# A nanobody against the toxin RelE, one side chain at a time

Our target was RelE, the toxin of a bacterial addiction module, in a version from the candidate phyla. The sequence, which may represent a single domain, was: MKYQVSLAPAVTKFLTKVTKQDRYRIIKGLLSLRQDPFLGKKLKGMFAGFYSIRVWPYRIIYDVRQKECLVFVIRIGSRKDVYRCRS

The site was a mostly helical surface bordered by a strand, with positively charged side chains beside a hydrophobic patch.

The binder was a nanobody, and it started as: QVQLVESGGGLVQAGGSLRLSCAASGRTSSIGAMAWFRRAPGKEREFVAAIELRSGNTYYTDSVKGRFTISRDHAKNTVSLQMNSLRPEDTAVYYCAAERNIVSIFLNAHSWGQGTRVTVSA

Predicted starting complex, target first:
Amino acid sequence: MKYQVSLAPAVTKFLTKVTKQDRYRIIKGLLSLRQDPFLGKKLKGMFAGFYSIRVWPYRIIYDVRQKECLVFVIRIGSRKDVYRCRS
Amino acid sequence: QVQLVESGGGLVQAGGSLRLSCAASGRTSSIGAMAWFRRAPGKEREFVAAIELRSGNTYYTDSVKGRFTISRDHAKNTVSLQMNSLRPEDTAVYYCAAERNIVSIFLNAHSWGQGTRVTVSA
Repeated sequence: MKYQVSLAPAVTKFLTKVTKQDRYRIIKGLLSLRQDPFLGKKLKGMFAGFYSIRVWPYRIIYDVRQKECLVFVIRIGSRKDVYRCRS
Repeated sequence: QVQLVESGGGLVQAGGSLRLSCAASGRTSSIGAMAWFRRAPGKEREFVAAIELRSGNTYYTDSVKGRFTISRDHAKNTVSLQMNSLRPEDTAVYYCAAERNIVSIFLNAHSWGQGTRVTVSA
């Protein structure tokens, strides 16, 4: 069973600003989540219930909505920025 | 609604060239990226090449880099795939896709047309 991957607007905007090489690497990482979104690291603390994967030098934070077969990508960015408490 | 028509396929010897064309019609104002995928006998559909229509940025699967070139025609909403140095493993039905942006090219489920057949003989 495949998951559908959706992106928050801020993530889509981020992807327009990175180099095309980084964009393609990030997209390939997102495609891997379609097969098994639980390959990512389950997060704790303020991000409890979310998952992350690494596409160096970036981290991708996402929610898995299993009943809907949906992966919703919430944030993307560097290690320092992606976990920062900011909207 | 957007309709896509692929053309330009055929039979060619290894080392030869072909040029595929894809024309989009209908509600085309929201198209921001176009791409080629292919399906070889007994295999799943795979990404080949894509282009962002505004920026001109291009993307290629590794096996076709340096041999295939995606380009847009000056007649907007038309893209071509120039395929040089063709190999037997390039044999497939080639399909066009069009989406709002490059991310959607990779993440969306596409409505596939009939495609255009490319056969590369040894």

Numbering runs sequentially along each chain and follows no antibody scheme. All structures, and all verdicts on whether a change strengthened, weakened or preserved binding, were computed rather than measured.

At the outset, two binder loops met the target. In CDR2, E52 formed a salt bridge with target R23, N57 and T58 engaged target K20, and Y59 reached both of these along with target Y24. In CDR3, F106 and L107 covered the hydrophobic patch. Each trial made one change to the best design so far, the incumbent, and was compared with it.

## The aromatic residues of CDR3 and CDR2

We begin with F106L, which ranked lower than the starting design. The binder's phenylalanine had rested against target Y24, I27 and L31, while its backbone made a hydrogen bond to target R34. Leucine kept only the contact with I27. A salt bridge appeared elsewhere, between binder E44 and target K2, but evidently did not compensate. Leucine is hydrophobic too, so what it lacked was probably the ring's breadth.

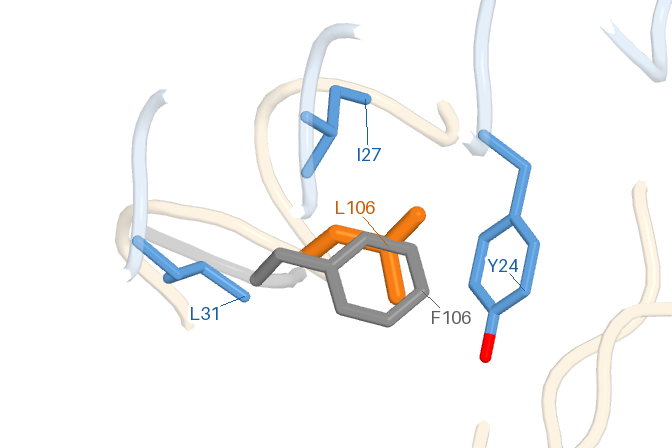
F106L is shown with target Y24, I27 and L31, the old side chain in gray, the new one in orange and the target's residues in blue. The close-ups each come from a single predicted structure, whose polar contacts are dashed; the text counts only contacts that most of the models share.

With Y59G, over in CDR2, predicted affinity fell sharply. The tyrosine had done two jobs, lying against target K20 and Y24 and hydrogen bonding to target R23. Glycine has no side chain for either job and also loosens the backbone. The variant could not be placed reliably on the target, and in such cases we can reason only from the old contacts.

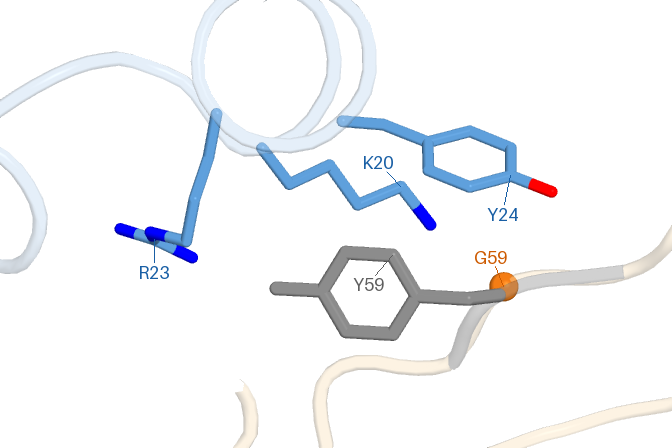
Y59G is laid onto the earlier design's pose, with target K20, R23 and Y24.

F106T was expected to be a much weaker binder than the incumbent. No dependable complex emerged. Threonine is short and partly polar, so it presumably could not cover the surface formed by target Y24, I27 and L31.

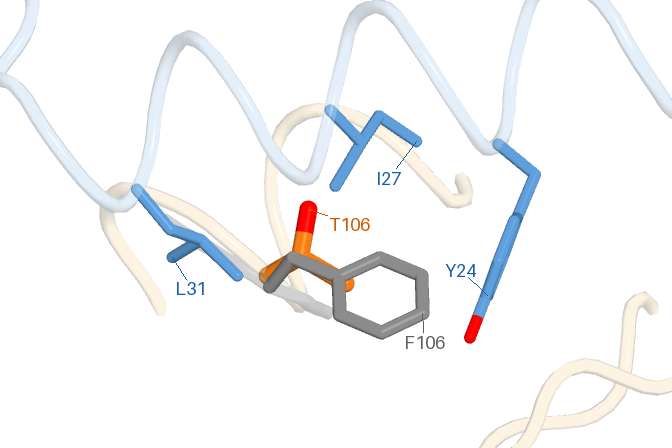
F106T appears beside target Y24, I27 and L31.

What about a larger ring at binder position 59? Y59W was predicted to be strongly deleterious, and its position on the target was uncertain. Tryptophan is aromatic and can donate a hydrogen bond, but it is wider than tyrosine and has no hydroxyl oxygen to accept one from target R23. Either difference may have mattered.

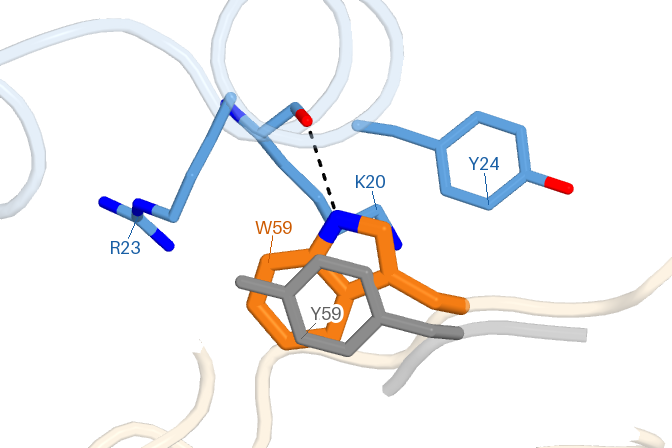
Y59W is drawn with target K20, R23 and Y24.

The next trial, F106I, ranked lower than the incumbent. The model settled on no clear arrangement. As with leucine, a branched aliphatic side chain was probably an incomplete substitute for a flat ring spanning target Y24, I27 and L31. Both changes cost less than threonine, which suggested that hydrophobic bulk counted for something.

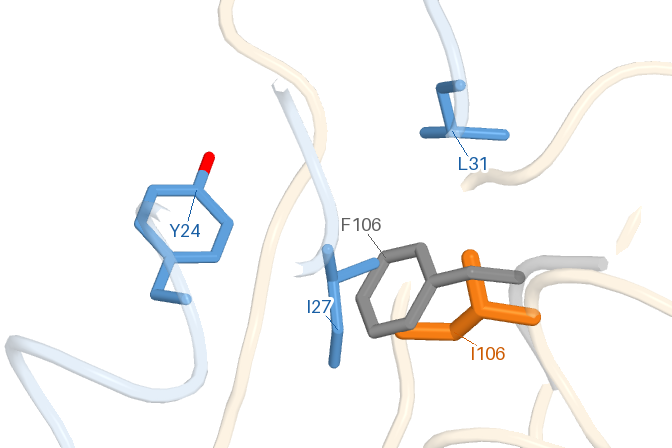
F106I is seen with target Y24, I27 and L31.

## Around target K20 and R23

Predicted affinity fell steeply with I102Y. This CDR3 isoleucine had only grazed target R23, so there was little contact to lose, yet the variant had no trustworthy placement. A bulky ring may have crowded the interface or disturbed the loop that carried binder F106 and L107.

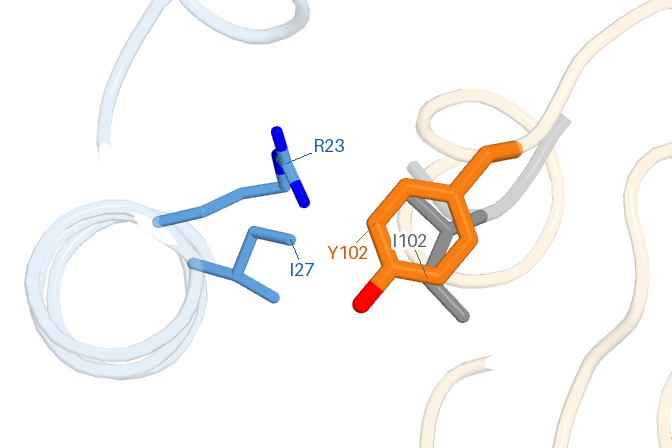
I102Y is shown with target R23 and I27.

Y59L ranked far lower than the incumbent, and its binding geometry was unresolved. Leucine could in principle offer hydrophobic surface to target Y24 and the aliphatic stem of K20. It has neither a flat ring nor a hydroxyl for target R23, however, and hydrophobicity alone appeared insufficient here.

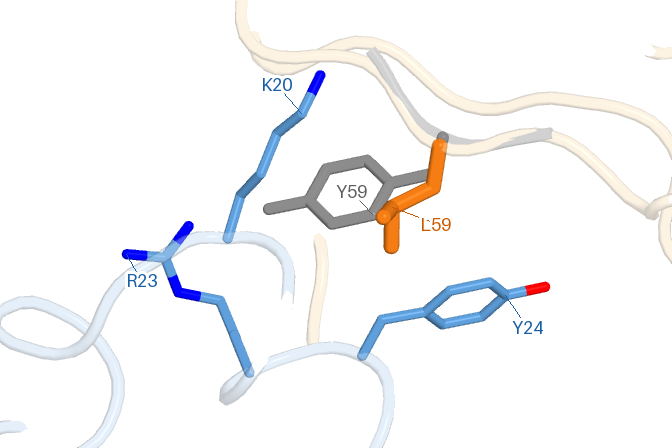
Y59L is superimposed on the earlier design's pose, beside target K20, R23 and Y24.

Nearby in CDR2, N57K was predicted to be highly deleterious. The neutral asparagine had leaned against target K20, whereas the lysine variant gave no credible complex. A likely reason was electrostatic, since the change brought a positive charge toward target K20 and R23, though the added length could also have contributed.

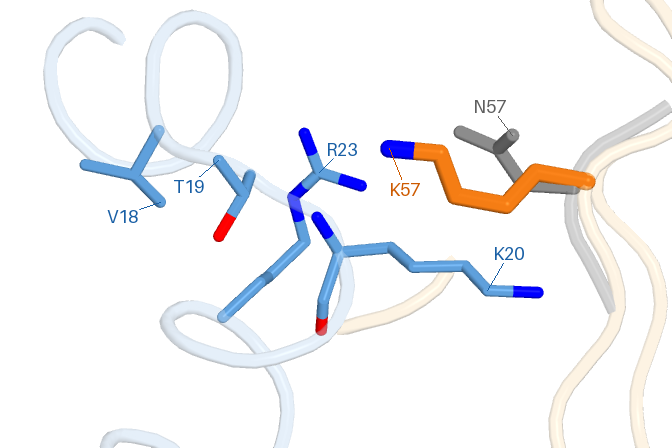
N57K is laid onto the earlier design's pose, with target V18, T19, K20 and R23.

Then came E52S, and predicted affinity fell a long way. The glutamate had paired with target R23 in a salt bridge, and with serine the binder's placement became doubtful. Serine is polar but uncharged, and probably too short to reach the same partner.

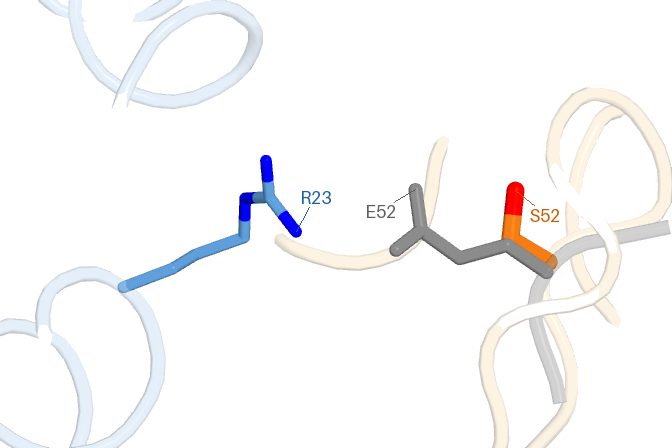
E52S appears with target R23.

## CDR3 and the hydrophobic patch

F106Y was expected to be a far weaker binder. The change added only a hydroxyl to the ring that had met target Y24, I27 and L31, yet no reliable complex remained. Burying a hydroxyl without a hydrogen bond partner is costly, and that, or simple lack of room, could explain the result.

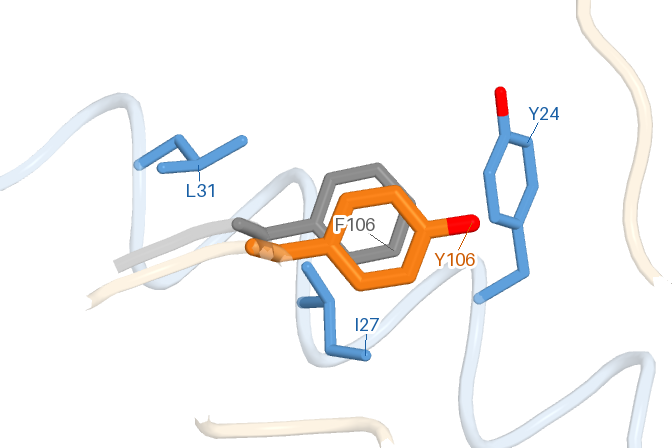
F106Y is drawn beside target Y24, I27 and L31.

I102V ranked higher than the starting design and became the incumbent. Valine, one carbon smaller, brushed target R23 just as isoleucine had, so the contacts did not explain the gain. Taken with the tyrosine result, it suggested that this binder position preferred a compact side chain.

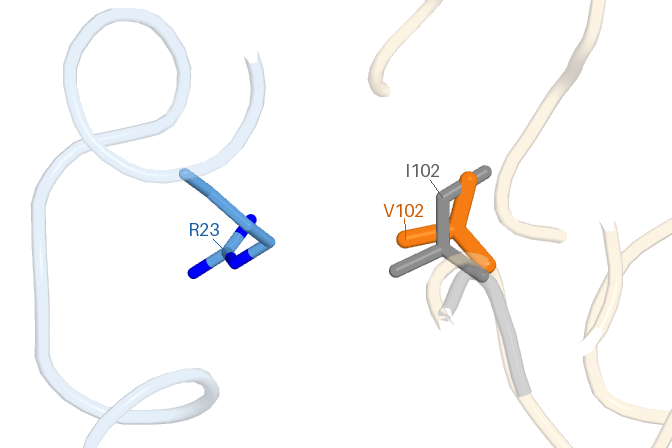
I102V is shown with target R23.

F106Y was then tried with V102 in place, and it ranked far lower than the new incumbent. Phenylalanine had still held target Y24, I27 and L31, along with its backbone bond to R34, and the tyrosine variant again could not be positioned with confidence. The penalty for the hydroxyl thus held in both backgrounds.

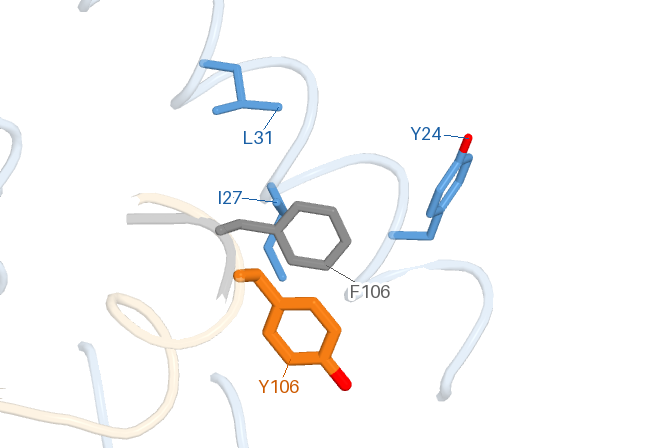
F106Y, in the design carrying V102, appears with target Y24, I27 and L31.

One residue along, L107F made predicted affinity rise substantially, and I102V+L107F became the incumbent. Leucine had touched target V5, L7 and L30 in the previous incumbent, having reached L31 instead of L30 in the starting design. Phenylalanine kept V5, L7 and L30 and added I27 and L31. The larger, flat side chain seemed to fill the hydrophobic space between strand and helix more completely, now sharing target I27 and L31 with binder F106.

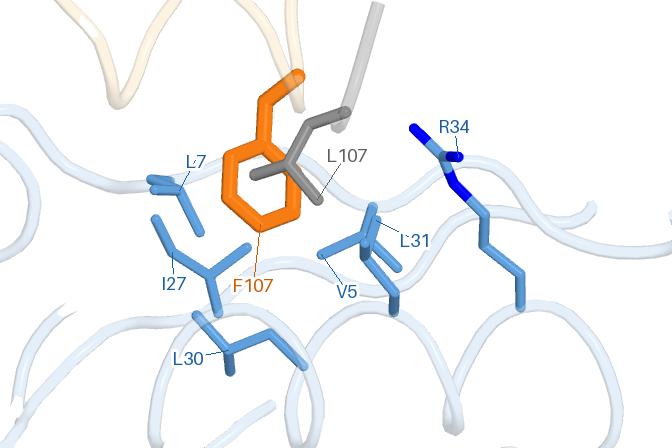
L107F is seen with target V5, L7, I27, L30, L31 and R34.

At the same position, F107W was predicted to be severely deleterious, so phenylalanine stayed. Its contacts across target V5, L7, I27, L30 and L31 gave way to an ill-defined complex. Considering leucine, phenylalanine and tryptophan together, we can infer a space of limited size, which leucine underfilled and the double ring probably exceeded.

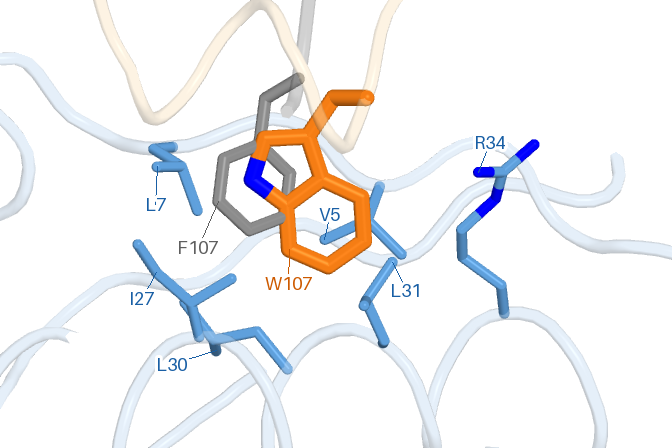
F107W is drawn with target V5, L7, I27, L30, L31 and R34.

## The polar contacts of CDR2

Y59Q, made in the I102V+L107F incumbent, ranked much lower. No convincing arrangement was found. Glutamine can form hydrogen bonds, but it lacks the aromatic face that had lain against target K20 and Y24. Since glycine, tryptophan and leucine had also fared badly, the position appeared to need ring and hydroxyl together.

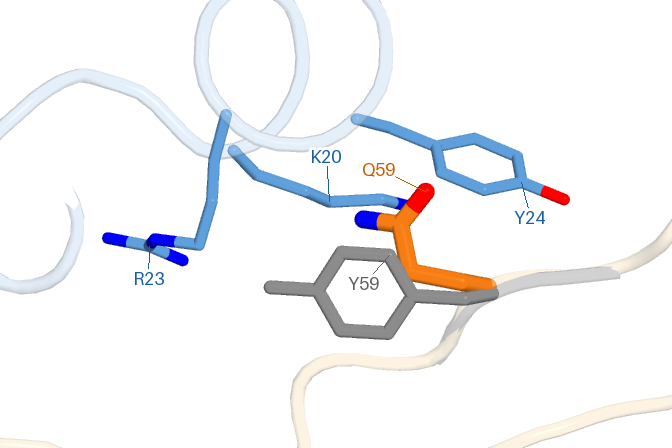
Y59Q is overlaid on the earlier design's pose, with target K20, R23 and Y24.

With E52W, the design was expected to be a much weaker binder than the incumbent. Here the new contacts could be read: tryptophan lay against target T16 and R23, and the salt bridge was gone. The added surface apparently did not repay the lost charge pairing. Serine and tryptophan differ greatly in size, so their shared lack of negative charge was the simplest explanation for both results.

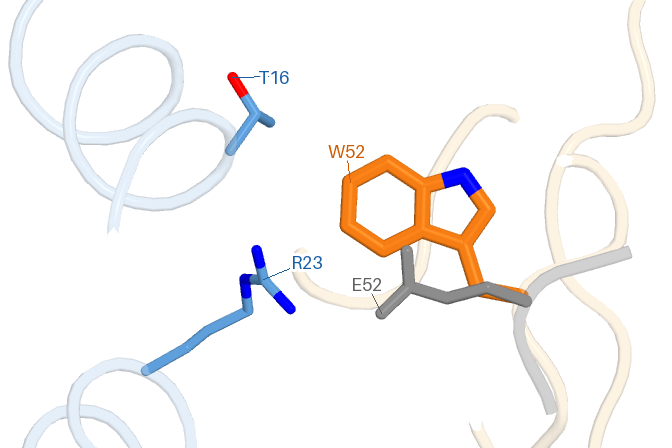
E52W is shown with target T16 and R23.

## The whole interface

The best design overall was I102V+L107F, which ranked far higher than the start.

Its sequence was: QVQLVESGGGLVQAGGSLRLSCAASGRTSSIGAMAWFRRAPGKEREFVAAIELRSGNTYYTDSVKGRFTISRDHAKNTVSLQMNSLRPEDTAVYYCAAERNVVSIFFNAHSWGQGTRVTVSA

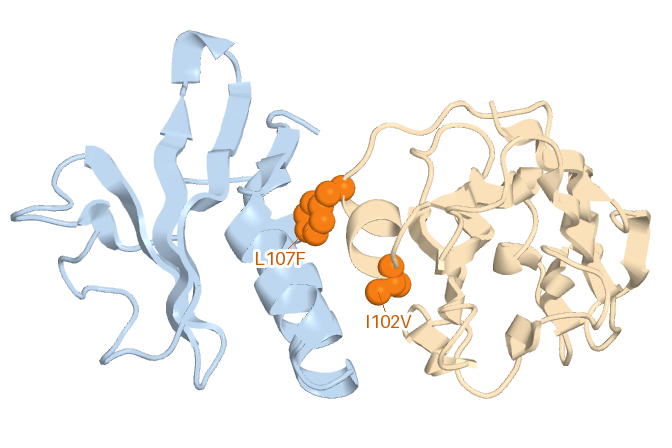
The whole final complex is shown with the target in pale blue, the binder in pale orange and the side chains changed by I102V+L107F as orange spheres.

This interface was predicted with moderate confidence. Alongside the contacts we have followed, binder V103 nestled against target T12 and L15. The framework also met target Y24, through contact with F47 and a backbone hydrogen bond from Y60, while binder T58 kept its backbone hydrogen bond to target K20. None of those binder positions was varied, so their preferences remained untested.

So what did this target want from a binder? On the hydrophobic patch, the predictions favored phenylalanine at both binder positions 106 and 107, the first covering target Y24, I27 and L31, the second bridging from target V5 and L7 to the helix. On the charged side, they favored an acidic E52 to pair with target R23, a tyrosine at 59 to supply both ring and hydroxyl, and the neutral N57 beside target K20. At the peripheral binder position 102, they favored a compact valine.

The predictions argued against smaller or hydroxyl-bearing side chains at 106, tryptophan at 107, a bulky ring at 102, lysine at 57, loss of the charge at 52 and every replacement tried for Y59. What they favored was closely fitted nonpolar rings on the hydrophobic patch, with complementary charge and hydrogen bonding beside it.